# Fitting a nanobody to the surface of a globin

How does a binder cover an oily patch when charged groups stand all around it? That is the problem at this site on our target, a globin. Its helices present aromatic and aliphatic side chains beside a proline-rich loop, with several arginines close by.

The target sequence is: MTPDQPQQIPFSPSPKQTPYEAIGGAERLRKLVEAFYKRVKADPDLSPIFPEDLTPVMEKQYKFLTQFLGGPSLYTDEYGPPRLRMRHLPFPITPKRAKAWLNCMAQAMDEVGLEGPARDLFFHRLVLTAEHMINAEDDNQPRQ

Our starting binder, a nanobody, is: EVQLVESGGGLVQAGGSLRLSCVASGIIISNHEIAWYRQPPGNERDWVATIFLEMLSYADSVKGRFTVSRDNAKNTLYLQMNSLEPEDTATYYCWDENKQIWGQGTLVTVSS

This is the structural model for those sequences.
């Protein structure tokens, strides 16, 4: 008996569309990052913890989000291990700031016309990421 | 109490394969940034791979040969190592970035 299809190889023979490709790749992602940090700069909860010149932060964020969405490994190729908690948010992130961050991102997604399942997947992963950065007050000691 | 316990190390010939496990207790591994590091004899610990959510990252030296995966039901991280080379000989450690803790390590020896 010869099977019609191999069951031992879990893959797609053609490239699957990554979330990175689904949101429009590098072009849309750069516009998203620009729209996002424009709002961060104007947000009273976020602007105090970001530098005056956002250009280096925006470039780093673009590289991270590229890889985060399954695109090229731009971030780890340049910076090595991710170390996300220690690298990207060196001070404690309060729930209020995490909410502000997510709100800025949702508005940026609106501005660049990102919608549908690709947006929902991306935003859900960002919610989980923001929660990763918050200290857990109910289960553990507050993070300092 | 948070613990990471590695296992699956051993002696393997060049070109062979091995799968390492890192069993976590005291944390929910799917919510954490977890990494594999390795320490060759007489050298510093080198980063191997990281998993966070669906983001997988690999050091250049292991890309295409090593694969990280996670079994959330068993709270276990895996490292599948294929096409092993003598240079892969090291003690392999699991690292929890959130808690800043190491496991005890498991020794992998690749003979030529």
């Amino acid at each position: 008996m010869t099977p019609d299809q191999p069951q031992q190889i879990p893959f797609s023979p053609s490239p699957k569309q990554t979330p990175y490709e689904a949101i429009g790749g590098a072009e849309r992602l750069r516009k998203l990052v620009e729209a996002f940090y424009k709002r961060v700069k104007a947000d009273p909860d976020l602007s105090p913890i970001f530098p005056e010149d956002l250009t280096p932060v925006m470039e780093k964020q673009y590289k991270f989000l590229t890889q985060f969405l399954g695109g090229p490994s731009l971030y780890t190729d340049e910076y090595g291990p991710p170390r996300l908690r220690m690298r990207h948010l060196p001070f404690p992130i309060t729930p209020k700031r995490a909410k502000a961050w997510l709100n800025c991102m949702a508005q940026a997604m609106d501005e660049v016309g990102l919608e549908g399942p690709a947006r929902d997947l991306f935003f859900h992963r960002l919610v989980l990421t923001a929660e990763h950065m918050i200290n857990a007050e109910d289960d553990n000691q507050p993070r300092q | 109490e948070v613990q990471l316990v590695e296992s699956g190390g051993g002696l393997v010939q060049a070109g062979g394969s091995l799968r390492l496990s890192c069993v976590a207790s005291g944390i929910i591994i799917s919510n954490h940034e977890i990494a594999w590091y390795r320490q060759p004899p007489g050298n510093e610990r080198d980063w191997v791979a990281t998993i966070f959510l669906e983001m997988l990252s690999y050091a250049d030296s292991v890309k295409g040969r090593f694969t990280v995966s996670r079994d959330n039901a068993k709270n276990t991280l895996y490292l599948q190592m294929n096409s092993l080379e003598p240079e892969d000989t090291a003690t392999y450690y699991c690292w929890d970035e959130n808690k800043q803790i190491w496991g005890q390590g498991t020794l992998v020896t690749v003979s030529s």

Residues are numbered sequentially along each chain, without an antibody numbering scheme. Every structure and outcome here is a model's prediction, untested by experiment. Each variant is built on the best design so far and compared with it.

## CDR2 across the helices and loop

We begin with L to R at position 53 of the binder, where leucine rests against the target's F68 and L128. Our model suggests that this greatly hinders recognition of the target. No reliable pose emerges, but a likely cause is the cost of putting a charge against nonpolar side chains. We keep leucine.

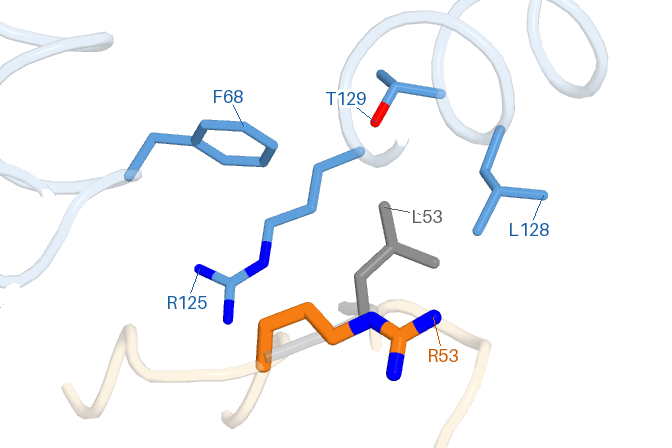
L to R at position 53, with the old side chain gray, the new one orange, and target residues F68, R125, L128 and T129 blue. The close-ups each come from a single predicted structure, whose polar contacts are dashed; the discussion ignores those that don't recur across predictions.

Now take T to S at position 50, F to L at position 52 and S to W at position 57 together. T50 touches the target's P82, and F52 its L84, T129 and H132. S57 hydrogen-bonds to target Q67 and lies against T76 and P82. The predicted outcome for engagement is a loss, so we keep none of them. Of those partners, S50 retains P82 and L52 only H132, while W57 keeps its neighbors without the hydrogen bond. Binder L53 and M55 also lose target F68 and F64, respectively. Disturbed packing may be responsible, though we cannot single out a substitution.

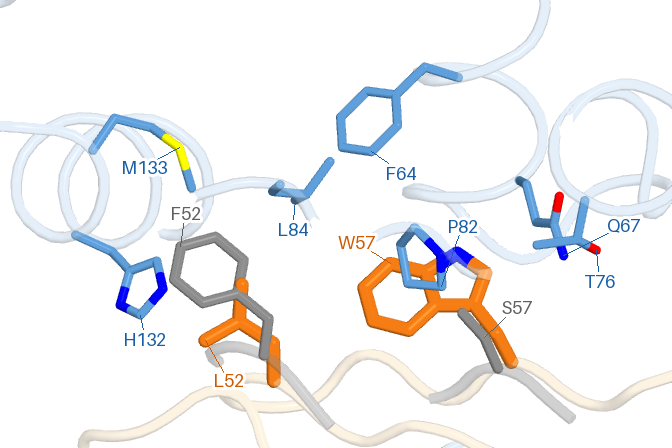
S to W at position 57 and F to L at position 52, with target residues including Q67, P82, L84 and H132.

What about S to R at position 57 alone, replacing that serine beside target Q67? With this substitution, the complex is expected to form far less readily. The model cannot place the binder with confidence; perhaps a long, charged side chain does not fit here.

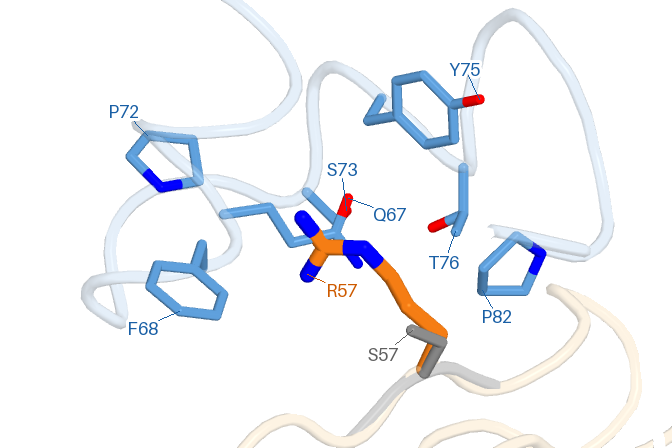
S to R at position 57, laid onto the earlier pose near target Q67, T76 and P82.

## CDR3 and CDR2 beside the arginines

Still on the starting design, we try E to Q at position 97, where glutamate forms a salt bridge with the target's R83. What this does to predicted binding is weaken it sharply, leaving no dependable pose. Glutamine is nearly the same size but neutral, so the negative charge probably matters.

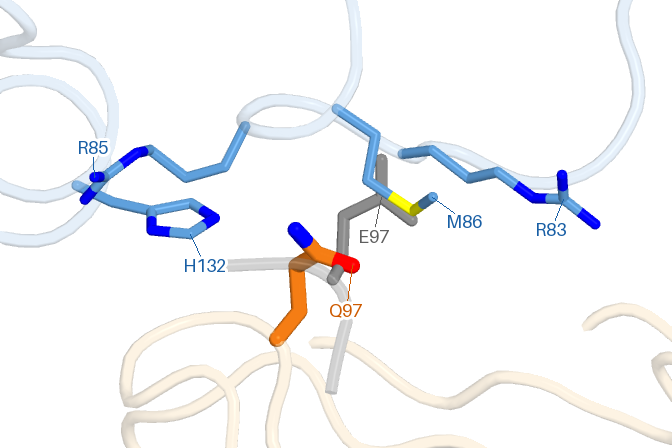
E to Q at position 97, with target R83, R85, M86 and H132.

Next come T to R at position 50, E to D at position 54 and M to E at position 55. Threonine touches the target's P82, glutamate its R125, and methionine its F64, Q67 and F68. Our model suggests that the combination severely hinders recognition, and it offers no trustworthy structure. A carboxylate among aromatic rings is one suspect, but the three effects cannot be separated.

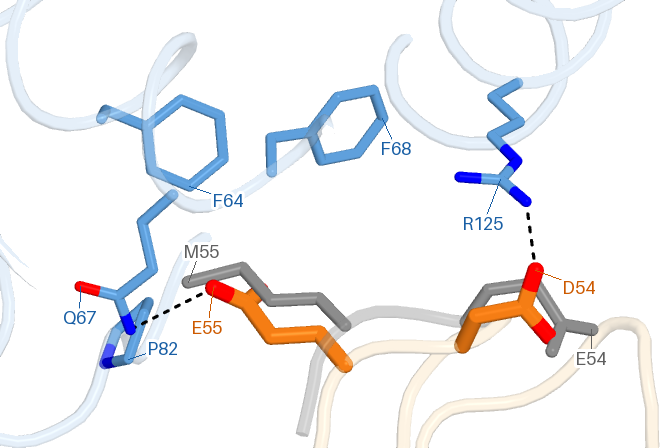
M to E at position 55 and E to D at position 54, with target F64, Q67, F68, P82 and R125.

We return to the glutamate paired with target R83, for E to V at position 97. The computed outcome for engagement is a large loss, with no settled pose. Valine, like glutamine, lacks the charge that this arginine-rich stretch seems to favor. The starting design stands.

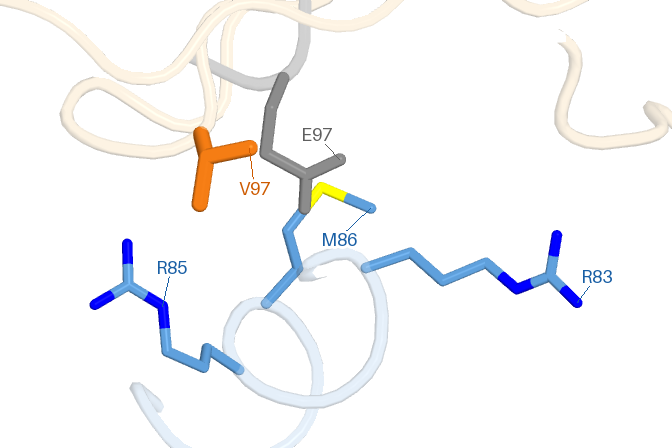
E to V at position 97, with target R83, R85 and M86.

## The CDR2 tip

Consider L to F at position 53, replacing the leucine on target F68 and L128. If the binder undergoes this substitution, its complex is predicted to form far more readily. This becomes the best design so far. F53 keeps both partners and adds target R125. Elsewhere, binder N31 reaches target L128, and binder H32 hydrogen-bonds to target H132. The larger, flat ring plausibly fills this nonpolar patch better and helps CDR1 settle.

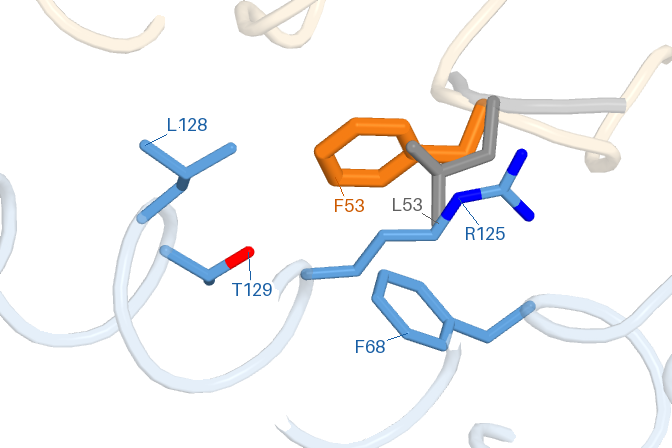
L to F at position 53, with the old binder laid onto the new pose beside target F68, R125, L128 and T129.

From there we try F to Y at position 53, adding a hydroxyl to the ring that meets target F68, R125 and L128. The effect on modelled binding is to weaken it. Y53 loses target L128, and binder F52 loses target T129. The polar hydroxyl may be hard to accommodate without moving the ring.

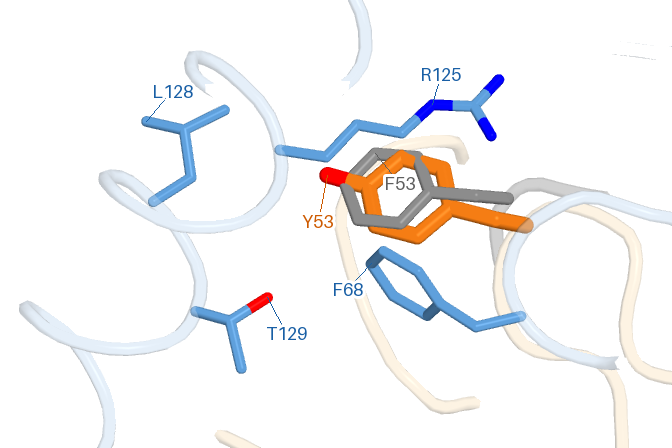
F to Y at position 53, with target F68, R125, L128 and T129.

F to V at position 53 replaces the same ring with a short, branched side chain. Our model suggests that this hinders recognition. The pose shifts, and V53 touches target R125 and L128 but misses F68, while binder H32 loses its hydrogen bond. Being nonpolar is apparently not enough without reach, so phenylalanine stays.

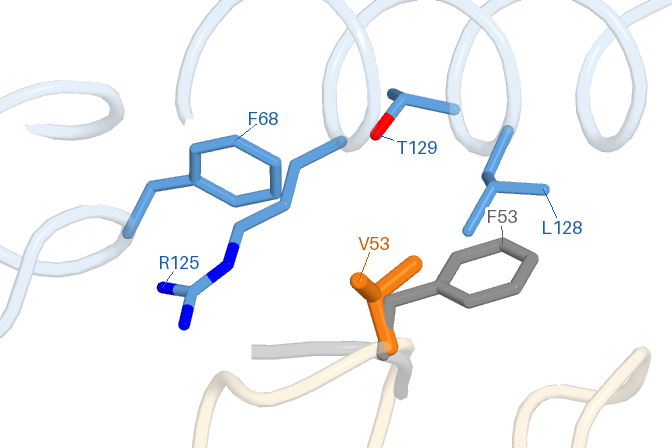
F to V at position 53, with the old binder laid onto the new pose beside target F68, R125, L128 and T129.

Next door is E to Y at position 54. In the best design so far, this glutamate touches target P19, L69 and G70 and forms a salt bridge with R125. The predicted outcome for engagement is essentially no change, and we keep glutamate. In a shifted pose, Y54 gives up the salt bridge but gains a backbone-to-backbone hydrogen bond with target F68. The gains and losses may simply cancel.

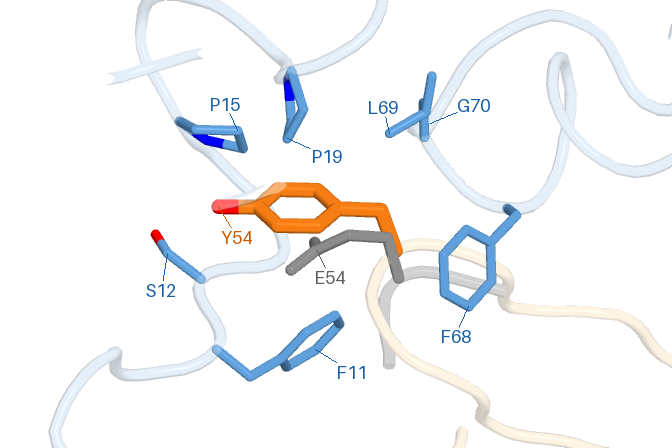
E to Y at position 54, with target residues including P19, F68, L69 and G70.

## Charges around the rim

Now K to S at position 99, where lysine only grazes the target's H132. With serine, the complex is expected to form about as readily. S99 makes no lasting contact, which suggests that this side chain contributes little. We retain lysine.

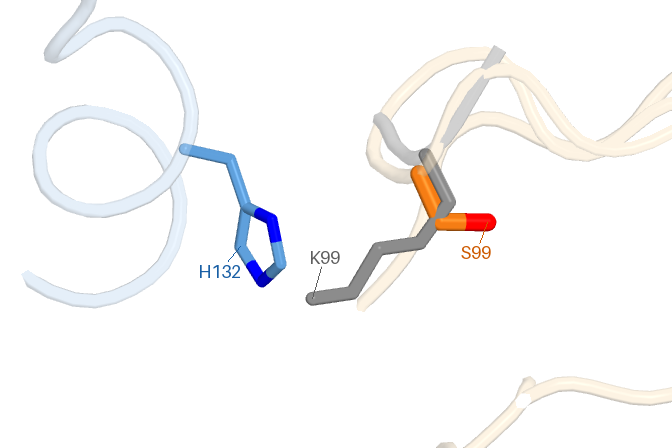
K to S at position 99, with target H132.

E to R at position 54 reverses the charge paired with target R125. What this does to computed binding is weaken it greatly, and no convincing pose remains. Since tyrosine is tolerated without the salt bridge, repulsion from R125 is a likelier explanation than the missing bridge. Glutamate stays.

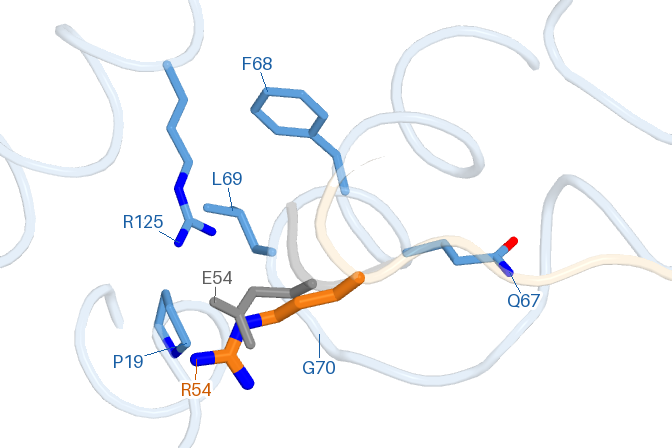
E to R at position 54, with target residues including P19, L69, G70 and R125.

## Along the target's loop and its flanking helices

Here we combine E to Y at position 33, L to Y at position 56 and S to D at position 57. E33 touches target P82 and hydrogen-bonds to the backbone of R83 and L84. L56 brushes target Q67, and S57 now rests on target T76. Our model suggests that the set strongly hinders recognition, so we leave it behind. Losing E33's hydrogen bonds could explain this, but without a credible pose or separate variants we cannot tell.

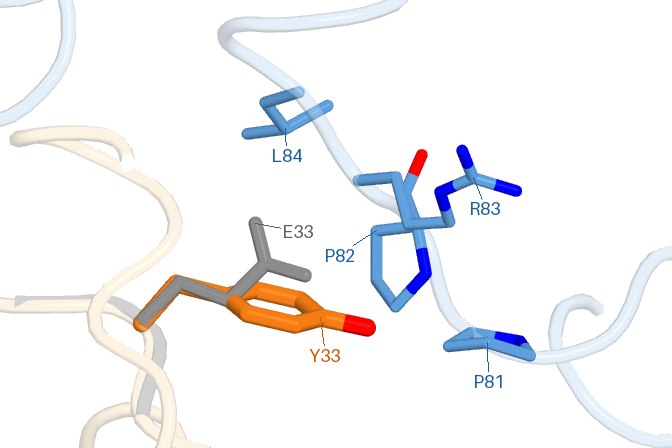
E to Y at position 33, laid onto the earlier pose beside target P81, P82, R83 and L84.

S to G at position 57 removes the side chain lying on target T76. The modelled outcome for engagement is an improvement, and we carry it forward. Glycine itself makes only glancing contact, but binder W47 gains target T76 and G80, and the backbone of binder L56 hydrogen-bonds to target Q67. Extra room or backbone freedom probably lets these neighbors move in.

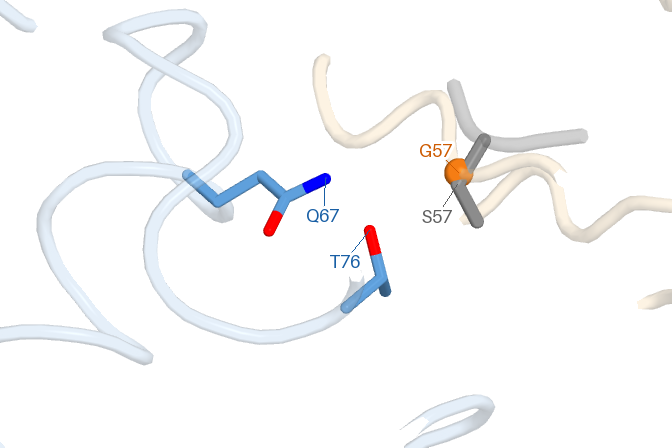
S to G at position 57, with target Q67 and T76.

On that design we make F to L at position 52, E to D at position 97 and N to F at position 98. F52 touches target F64, F68, L84 and T129. E97 has its salt bridge with target R83 and hydrogen bonds to the backbone of R85 and M86, while N98 touches target H132. With these substitutions, the complex is predicted to form more readily, so all three stay.

L52 retains only target F68, but F98 spreads over target L84, T129, H132 and M133. D97 lies against target R83 and R85 without the salt bridge, and hydrogen-bonds to the backbone of L84 and R85. The new ring may take over surface that the old one vacates while aspartate preserves the charge, although no substitution can take the credit alone.

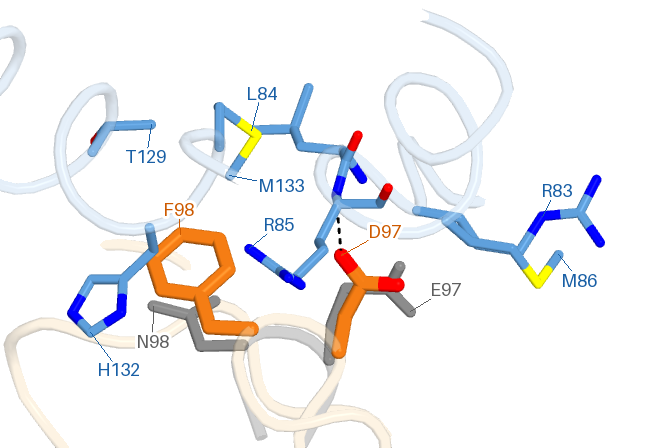
E to D at position 97 and N to F at position 98, with target residues including R83, L84, R85, H132 and M133.

## The whole interface

The best design overall carries L52, F53, G57, D97 and F98. It has a confidently modelled interface and is predicted to bind far better than the start.

Its sequence is: EVQLVESGGGLVQAGGSLRLSCVASGIIISNHEIAWYRQPPGNERDWVATILFEMLGYADSVKGRFTVSRDNAKNTLYLQMNSLEPEDTATYYCWDDFKQIWGQGTLVTVSS

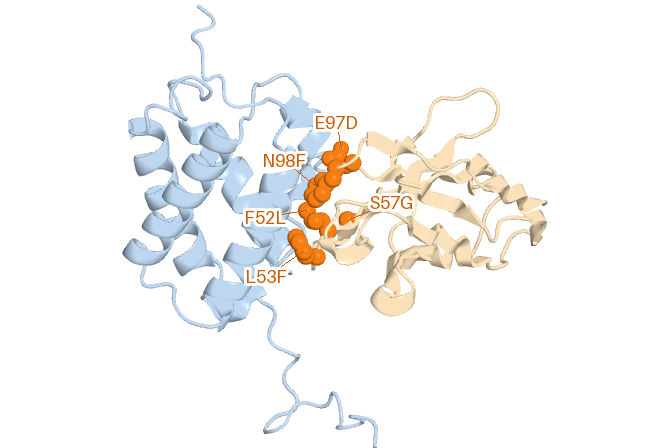
The final complex, with the target pale blue, the binder pale orange, and side chains that differ from the start as orange spheres.

So what does this globin want? The predictions favor nonpolar cover for its helices, most clearly phenylalanine at binder position 53, ahead of leucine, valine or tyrosine. Binder M55 extends that cover, as does F98 in combination with L52 and D97. They also favor an acidic residue at position 97, beside target R83 and R85, and glycine at position 57. Binder E33 and W47 hold the target's loop region and K63 pairs with target D77, though none is varied alone.

Position 54 accepts glutamate or tyrosine, and position 99 lysine or serine. What the predictions tell us to avoid is a neutral replacement at position 97, and arginine at position 53, 54 or 57.